Side-chain replacements in an antibody Fv against a MerR family regulator

The target is a MerR family transcriptional regulator from Polaribacter.

Target sequence: MEYNIIASPLANSTYLQNIDYLEMHWSEKEVINFITKVSDIIIILKLSPETFKKWEKDKTIHKVEVLKQITLYYQIATKDVELLLFFNNLQDPNKLNEFLQ

Starting Fv, numbered sequentially along each chain: VH: QVKLVESGGGVVQPGRSLRLSCEASGFTISKSDMHWVRQAPGKGLEWVAVIRWRGAIKYYADSVKGRFTISRDNSKNTVFMQMDSLRAEDTAVYYCHRRGSDYDDGNLYWGQGTLVTVSS VL: DIQMTQSPSTLSASVGDRVTITCRASQFLFLGLAWYQQKPGKAPKLLIYKDSNLKSGVPSRFSGSGSETHFTLTISSLQPDDVATYYCQELNFPKSTFGQGTKVEIK

Backbone model:
């Protein structure tokens, strides 16, 4: 079974914000690496979305490290995988709860 | 009214250089990602380069990397492309192209293009 | 790199026909896709942005649909003014890859 991938508005905005972050603080190489790893992860999610860990605070949400500094949070539905946000791990962890509620 | 006007195209021999300019009006380039896109005669559109609005970071297509340099002068609201070591395969109409930072706003503007012909 | 496969390469239809042009991306298009019309000697003209949003001033016979990796431009009733080449553009950063184009002609 192949799942449809859906990106929430927050996932779209945090994707762009993290690209801006990587450009400002890292390098072109890290930007390309981020984009490539997101693509690789989406390929996995289409076929095997249960592959990655569940989030301890809400086990309906899964998480996967894209880069050391950036984690993707997502949910699995009947035919869909919903990308929820790309969280910059250097932020206050309490902001993660605010975003996902 | 948004307008992008390219200039600096012409006929040159292989190995020579040209500098393209793109003057913008109706918006400020300091808040825009500015691109060059080219189209060889009878062919499709090919992305060439971008200069990012925030950090002046630049990206290039592999076919031009090391030979072309995109730059900008915010005070003149103008984007440039220095094209060195030109080859016959660089013959194309070169378009200046603006992409807004919010991709759902429809601010995908184009100039009318300037022709570069590289031939002996 | 993202590969964009646009089909068909050439399309011939009668005035009034429903016309469909397809773009398939090799990867999920996180930042979406745009559609352009280009007439000879002119710059590309934006029709559709972010998959399905009709640009102001574009006739309502044009519509965009699709998501993820499959995208469709539809002309509900082909008109003579619609004779042109159509391109899709993926909006992913940093490269901005285009489909190879679809030339639309009247029979």
């Amino acid at each position: 079974m192949e799942y449809n991938i859906i990106a929430s508005p927050l996932a779209n905005s945090t994707y762009l914000q993290n690209i801006d972050y990587l450009e400002m603080h890292w390098s072109e190489k890290e930007v390309i690496n981020f984009i490539t790893k997101v693509s690789d992860i989406i390929i996995i999610l289409k076929l095997s979305p249960e592959t990655f860990k569940k989030w301890e605070k809400d086990k309906t949400i899964h998480k996967v490290e894209v880069l050391k500094q950036i984690t993707l949070y997502y949910q699995i539905a009947t035919k869909d995988v919903e990308l929820l946000l790309f969280f910059n791990n250097l932020q206050d962890p309490n902001k993660l709860n605010e975003f996902l509620q | 009214q948004v307008k992008l006007v390219e200039s600096g195209g012409g006929v040159v021999q292989p190995g020579r250089s040209l500098r393209l300019s793109c003057e913008a009006s109706g918006f400020t380039i300091s808040k825009s990602d500015m691109h060059w896109v080219r189209q060889a005669p009878g062919k499709g559109l090919e992305w060439v380069a971008v200069i990012r609005w925030r950090g002046a970071i630049k990206y290039y297509a592999d076919s031009v990397k090391g030979r072309f340099t995109i730059s900008r002068d915010n005070s003149k609201n103008t984007v440039f492309m220095q094209m060195d070591s030109l080859r016959a395969e660089d013959t194309a109409v070169y378009y200046c192209h603006r992409r807004g930072s919010d991709y759902d706003d429809g601010n995908l503007y184009w100039g009318q293009g300037t022709l570069v012909t590289v031939s002996s | 790199d993202i590969q964009m496969t646009q089909s068909p390469s050439t399309l011939s239809a009668s005035v009034g026909d429903r016309v469909t042009i397809t773009c398939r991306a090799s990867q999920f298009l996180f930042l979406g896709l745009a559609w352009y019309q280009q007439k000879p000697g002119k710059a590309p003209k934006l029709l559709i942005y972010k998959d399905s949003n009709l640009k102001s001033g574009v006739p309502s016979r044009f519509s965009g649909s699709g998501s993820e990796t499959h995208f469709t431009l539809t002309i509900s009733s082909l008109q003579p003014d619609d004779v042109a080449t159509y391109y899709c553009q993926e909006l992913n950063f940093p490269k901005s890859t285009f489909g190879q184009g679809t030339k639309v002609e009247i029979k």

All structures and binding changes described here are computed predictions, with no measurement to confirm them.

Heavy-chain R52P + W53H gives a predicted gain over the starting design. Proline still rests against target E23 but gives up the arginine's salt bridges to target D20 and E23. Histidine, replacing a tryptophan with no lasting contact, hydrogen-bonds to D20, and heavy-chain I57 now reaches target S27. These additions may offset the lost bridges. The variant becomes the baseline, the design on which further replacements are made and judged.

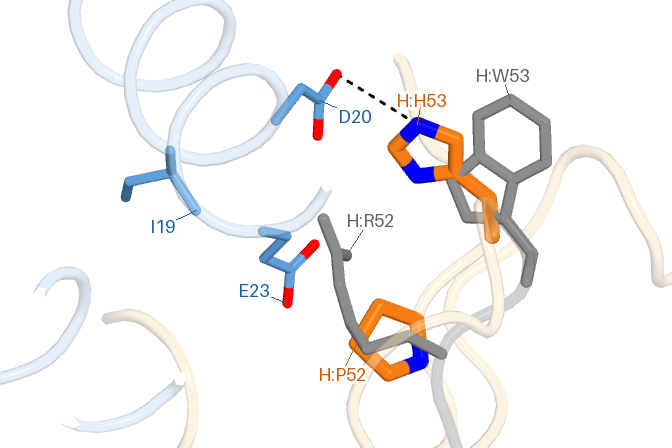
Heavy-chain R52P + W53H near target I19, D20 and E23, with old side chains gray, new ones orange and target residues blue. These views use one predicted model apiece and draw its polar contacts as dashes; the text follows the consensus of the predictions, so the two can differ.

Heavy-chain I57N + Y59M + light-chain K50D + F93V is predicted to bind far more weakly, so the baseline stays. The variant cannot be placed reliably on the target, leaving its contacts unknown. Previously, heavy-chain I57 and Y59 lay against target E23 and E28, light-chain F93 covered target I19, V31 and I35, and light-chain K50 only grazed target N12. Disturbing several supports at once may explain the loss.

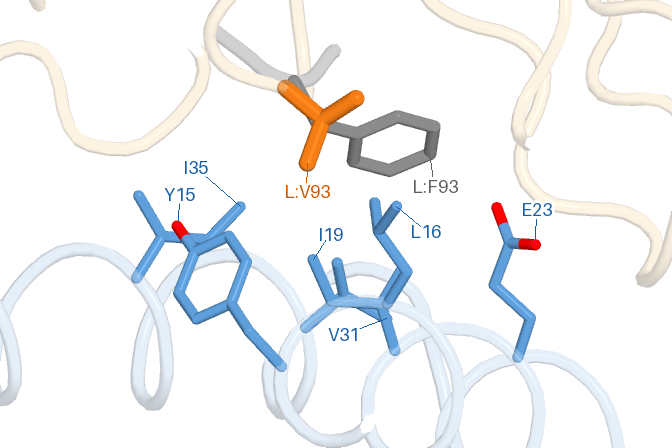
Light-chain F93V, overlaid on the earlier pose, near target I19, V31 and I35.

Light-chain L31I + F93L leaves predicted binding about the same and is not kept. Position 31 retains target L16 but loses Y15, while position 93 retains target I19 and trades V31 and I35 for L16. This nonpolar patch seems to accept more than one arrangement of hydrophobic side chains.

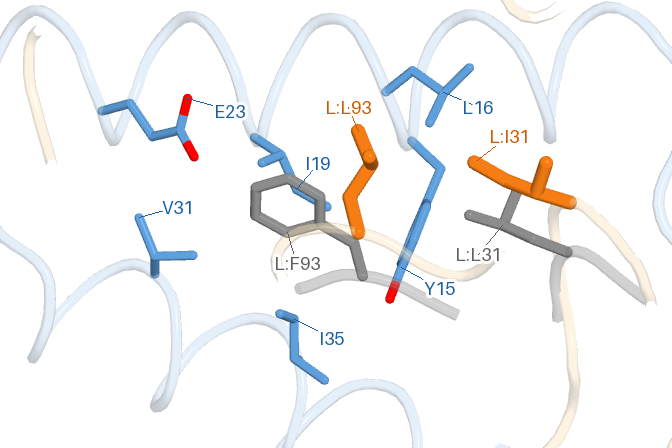
Light-chain L31I + F93L beside target Y15, L16, I19, V31 and I35.

With heavy-chain Y59W, the modelled interaction gets weaker. Tyrosine hydrogen-bonds to target E23 and lies against E23 and E28. Tryptophan keeps E28 and reaches target V31 and I32, but leaves E23. The added hydrophobic contact apparently does not repay the loss of a well-placed hydroxyl beside a carboxylate, and tyrosine stays.

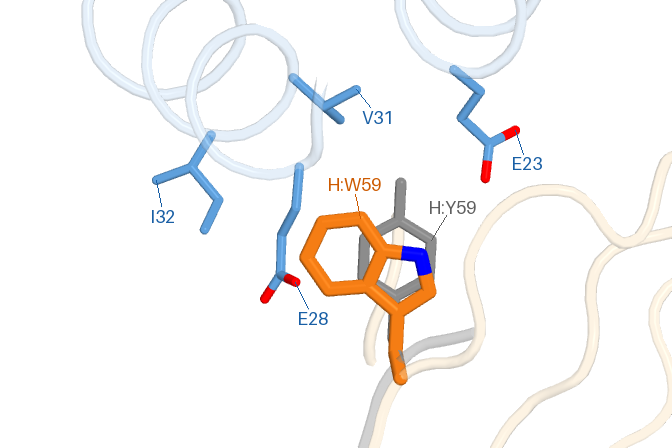
Heavy-chain Y59W with target E23, E28, V31 and I32.

Heavy-chain I57V + light-chain F30Y brings a large predicted loss and is dropped. No dependable binding geometry emerges. In the baseline, the isoleucine touches target E23, S27 and E28, and the phenylalanine sits among target A7, N12, Y15, L83 and F86. A hydroxyl may be costly in that mostly nonpolar pocket, though the shorter valine could also contribute.

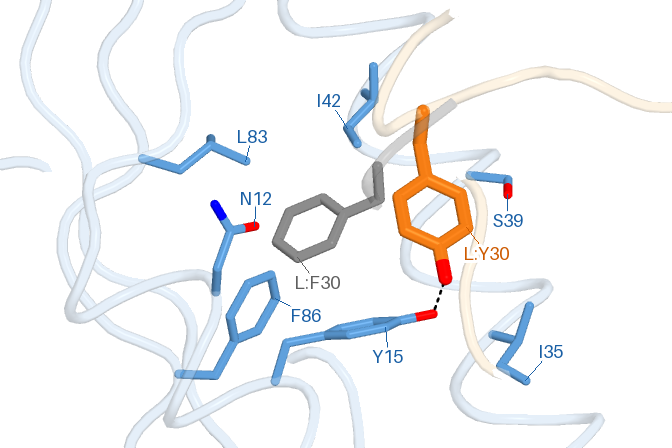
Light-chain F30Y among target N12, Y15, I42, L83 and F86.

Heavy-chain P52R + light-chain F28Y + N92Q + K95F is predicted to stabilize the complex. The restored arginine again bridges target D20 and E23, now alongside heavy-chain H53. Light-chain Y28 keeps target I42, leaves I5 and makes a backbone hydrogen bond with target S39. Two previously unengaged light-chain positions join in: Q92 touches target I35 and hydrogen-bonds to S39, and F95 meets target I32. Both charge pairing and broader packing plausibly help, and all four replacements enter the baseline.

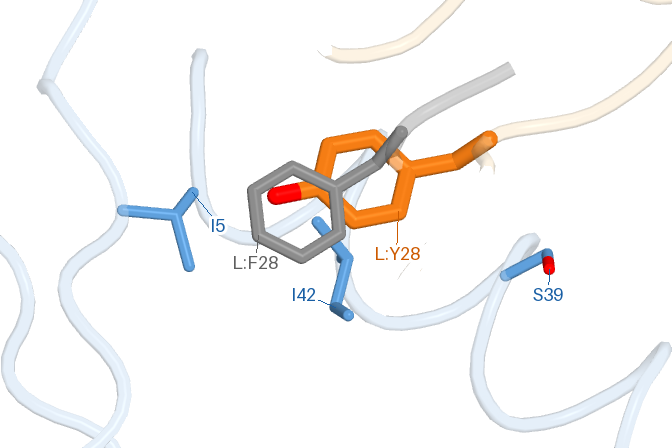
Light-chain F28Y beside target I5, S39 and I42.

Heavy-chain S101P makes little difference to predicted binding. Serine and proline both merely brush target L16, so there seems to be little interaction to gain or lose in this exchange. Serine remains.

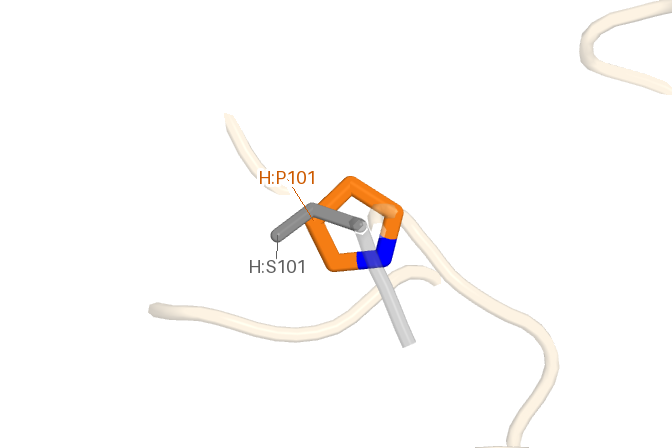
Heavy-chain S101P, with no target residue near enough to show.

Heavy-chain Y103F + light-chain F95L is predicted to diminish binding sharply. Heavy-chain F103 settles against target N12 and L16, where tyrosine only skimmed L16. However, light-chain L95 loses the ring's contact with target I32, and light-chain Q27 loses its hydrogen bond to target S39. This suggests that the light-chain contacts matter more, although neither replacement is tested alone. The baseline is unchanged.

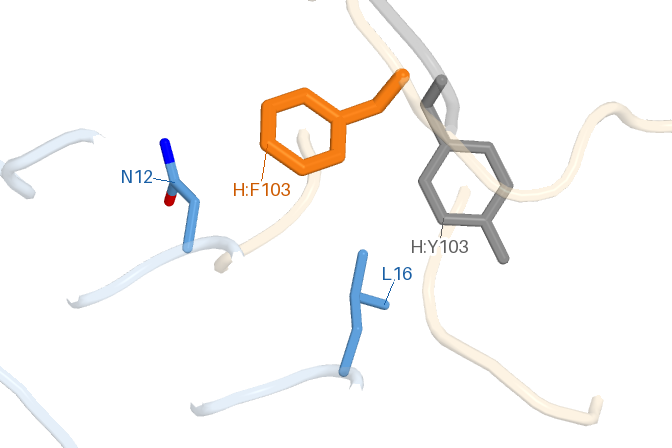
Heavy-chain Y103F next to target N12 and L16.

With light-chain F30L, the modelled interaction holds roughly steady. Leucine keeps target Y15 and F86 while giving up A7, I42 and L83. A smaller hydrophobic group appears sufficient in this pocket, but it offers no advantage and is not adopted.

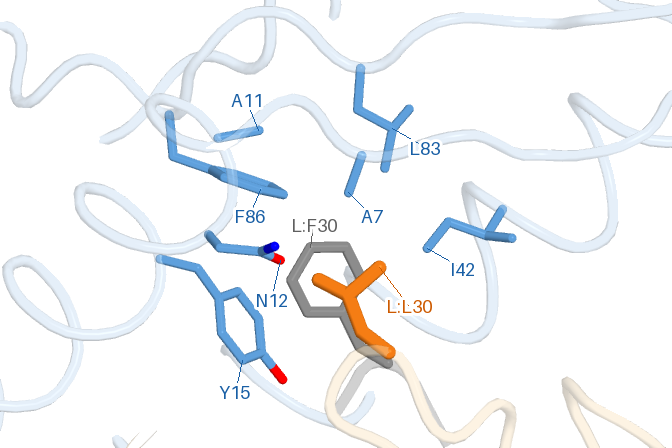
Light-chain F30L among target A7, Y15, I42, L83 and F86.

Heavy-chain I57N + Y59R + S101R + light-chain Y28L is predicted to destabilize the complex and is set aside. The new heavy-chain contacts look attractive: N57 hydrogen-bonds to target E23, and R59 and R101 form salt bridges with target E28 and D20, respectively. Yet the hydrogen bond from heavy-chain Y59 to E23 is gone, and light-chain position 28 exchanges target S39 for I5. Charged groups must shed water to pair, so new salt bridges may return less than the contacts they displace.

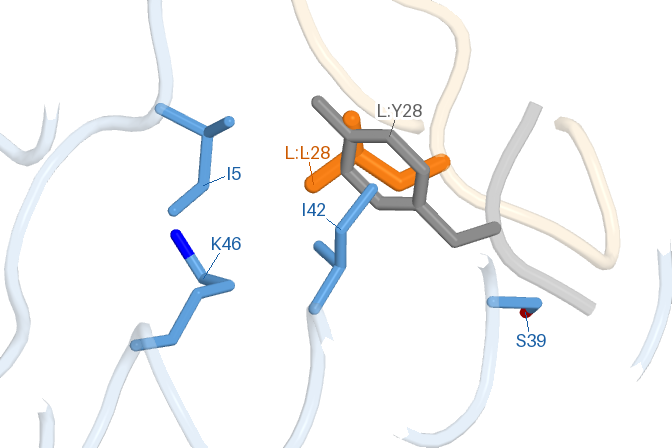
Light-chain Y28L with target I5, S39, I42 and K46.

Heavy-chain R54K is predicted to be about neutral. Lysine stays against target D20 but no longer reaches target M24, suggesting that the M24 contact is dispensable while a positive charge remains nearby. The baseline keeps arginine.

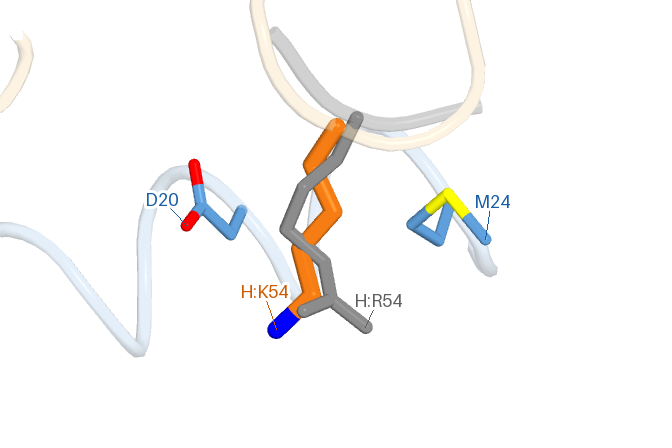
Heavy-chain R54K beside target D20 and M24.

Heavy-chain G100D + Y103S is predicted to boost binding. Neither position holds the target firmly before or after, although neighboring heavy-chain D102 now leans on target L16. The loop may adopt a more suitable shape, but direct contacts do not explain the gain well. Both replacements are carried forward.

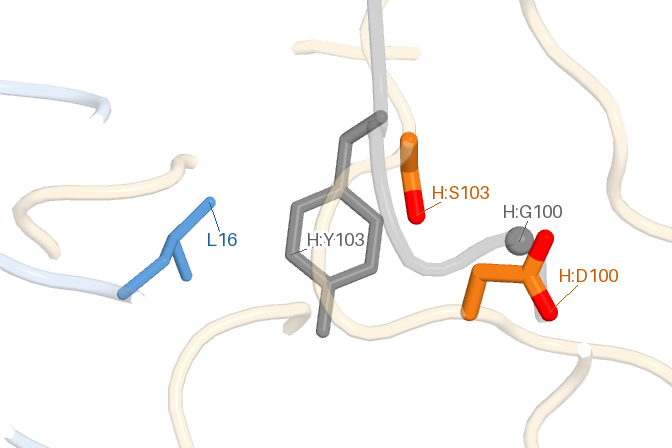
Heavy-chain G100D + Y103S near target L16.

Heavy-chain I57F + light-chain F30L yields no clear predicted change. The new heavy-chain ring adds target E28 to the existing E23 contact, while the light-chain leucine retains only target Y15 in its pocket. The two effects may cancel, or both may be small. Neither replacement is kept.

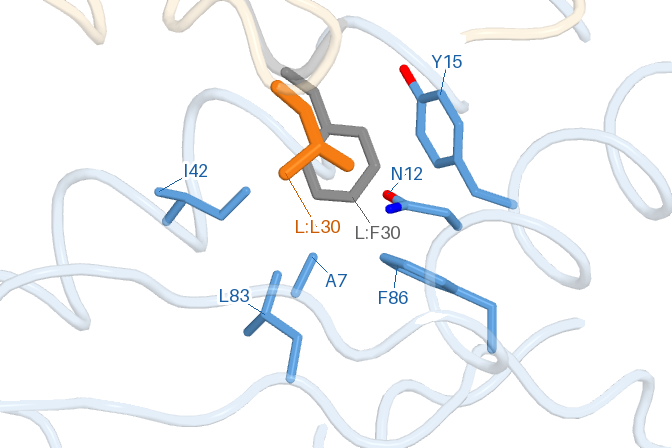
Light-chain F30L with target A7, N12, Y15, I42, L83 and F86.

The light-chain Y28V variant is predicted to bind more tightly and becomes the baseline. Valine gives up target S39, including the backbone hydrogen bond, but keeps target I42. Meanwhile, the light-chain framework residue E68 gains contact with target N4 and I5. A compact side chain may let this edge of the antibody sit closer to the target's strand.

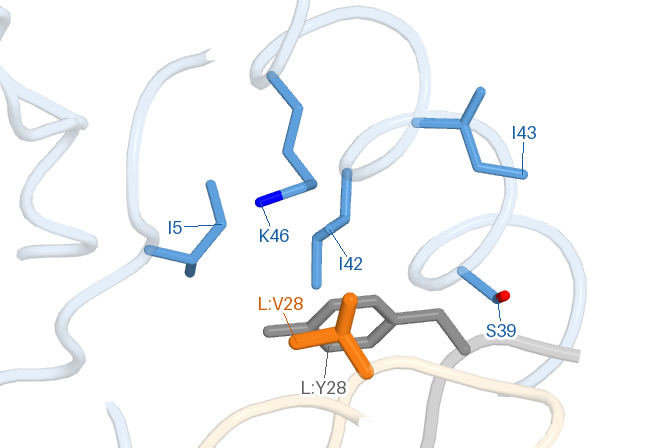
Light-chain Y28V near target I5, S39, I42 and K46.

Heavy-chain H53T + R54K + light-chain V28I + F30Y produces a predicted loss, and the baseline stands. On the heavy chain, threonine forfeits the hydrogen bond to target D20, and lysine touches D20 without the arginine's salt bridge. The light chain gains contacts: I28 adds target S39 and I43, while Y30 hydrogen-bonds to target N12 and reaches L83 and F86. The looser hold on D20 or the pocket hydroxyl could be responsible; R54K alone made little difference earlier.

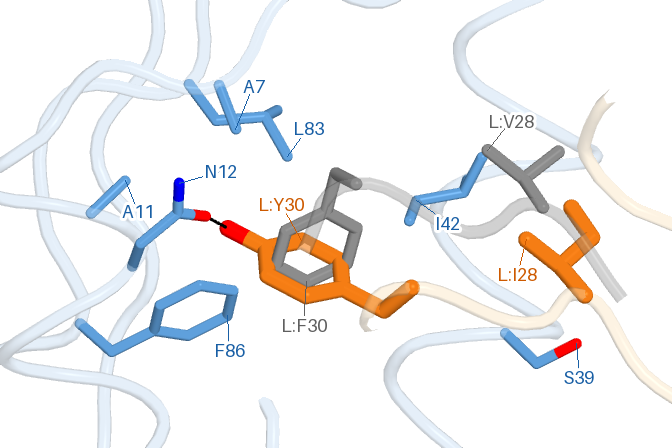
Light-chain V28I + F30Y among target N12, S39, I42, L83 and F86.

The best design overall is the one reached with light-chain Y28V. Relative to the start, it carries heavy-chain W53H + G100D + Y103S + light-chain F28V + N92Q + K95F, and it is predicted to bind far more tightly.

Final Fv: VH: QVKLVESGGGVVQPGRSLRLSCEASGFTISKSDMHWVRQAPGKGLEWVAVIRHRGAIKYYADSVKGRFTISRDNSKNTVFMQMDSLRAEDTAVYYCHRRDSDSDDGNLYWGQGTLVTVSS VL: DIQMTQSPSTLSASVGDRVTITCRASQVLFLGLAWYQQKPGKAPKLLIYKDSNLKSGVPSRFSGSGSETHFTLTISSLQPDDVATYYCQELQFPFSTFGQGTKVEIK

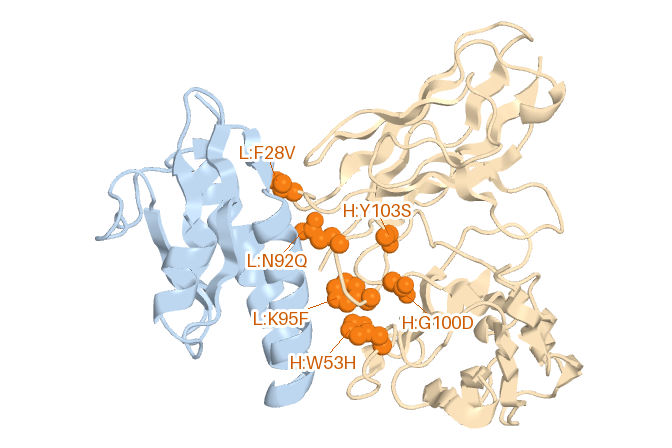
The final complex, with the target pale blue, the binder pale orange and side chains that differ from the start as orange spheres.

Against this target, the predictions favor positive charges and hydrogen-bond donors facing its acidic D20 and E23. Heavy-chain R52, H53, R54 and Y59 supply them, with lysine tolerated at 54 and I57 packing alongside. They also favor heavy-chain D100 and S103 as a pair, probably for indirect reasons.

On the light chain, the predictions mainly favor nonpolar packing: a compact valine at 28 against target I42, phenylalanine or leucine at 30 beside target Y15, and a hydrophobic residue at 31 against target L16. Light-chain Q92, F93, P94 and F95 together cover target Y15, I19, I32 and I35, while light-chain E68 bonds to the backbone of target I5 and pairs with target K46.

Replacing heavy-chain Y59 is best avoided, since every variant that does so shows a predicted loss. Light-chain F30Y, F93V and F95L and heavy-chain H53T and I57N also warrant caution, although each appears only in combination. Extra contacts alone are a poor guide, because several variants add them and are still predicted to bind more weakly.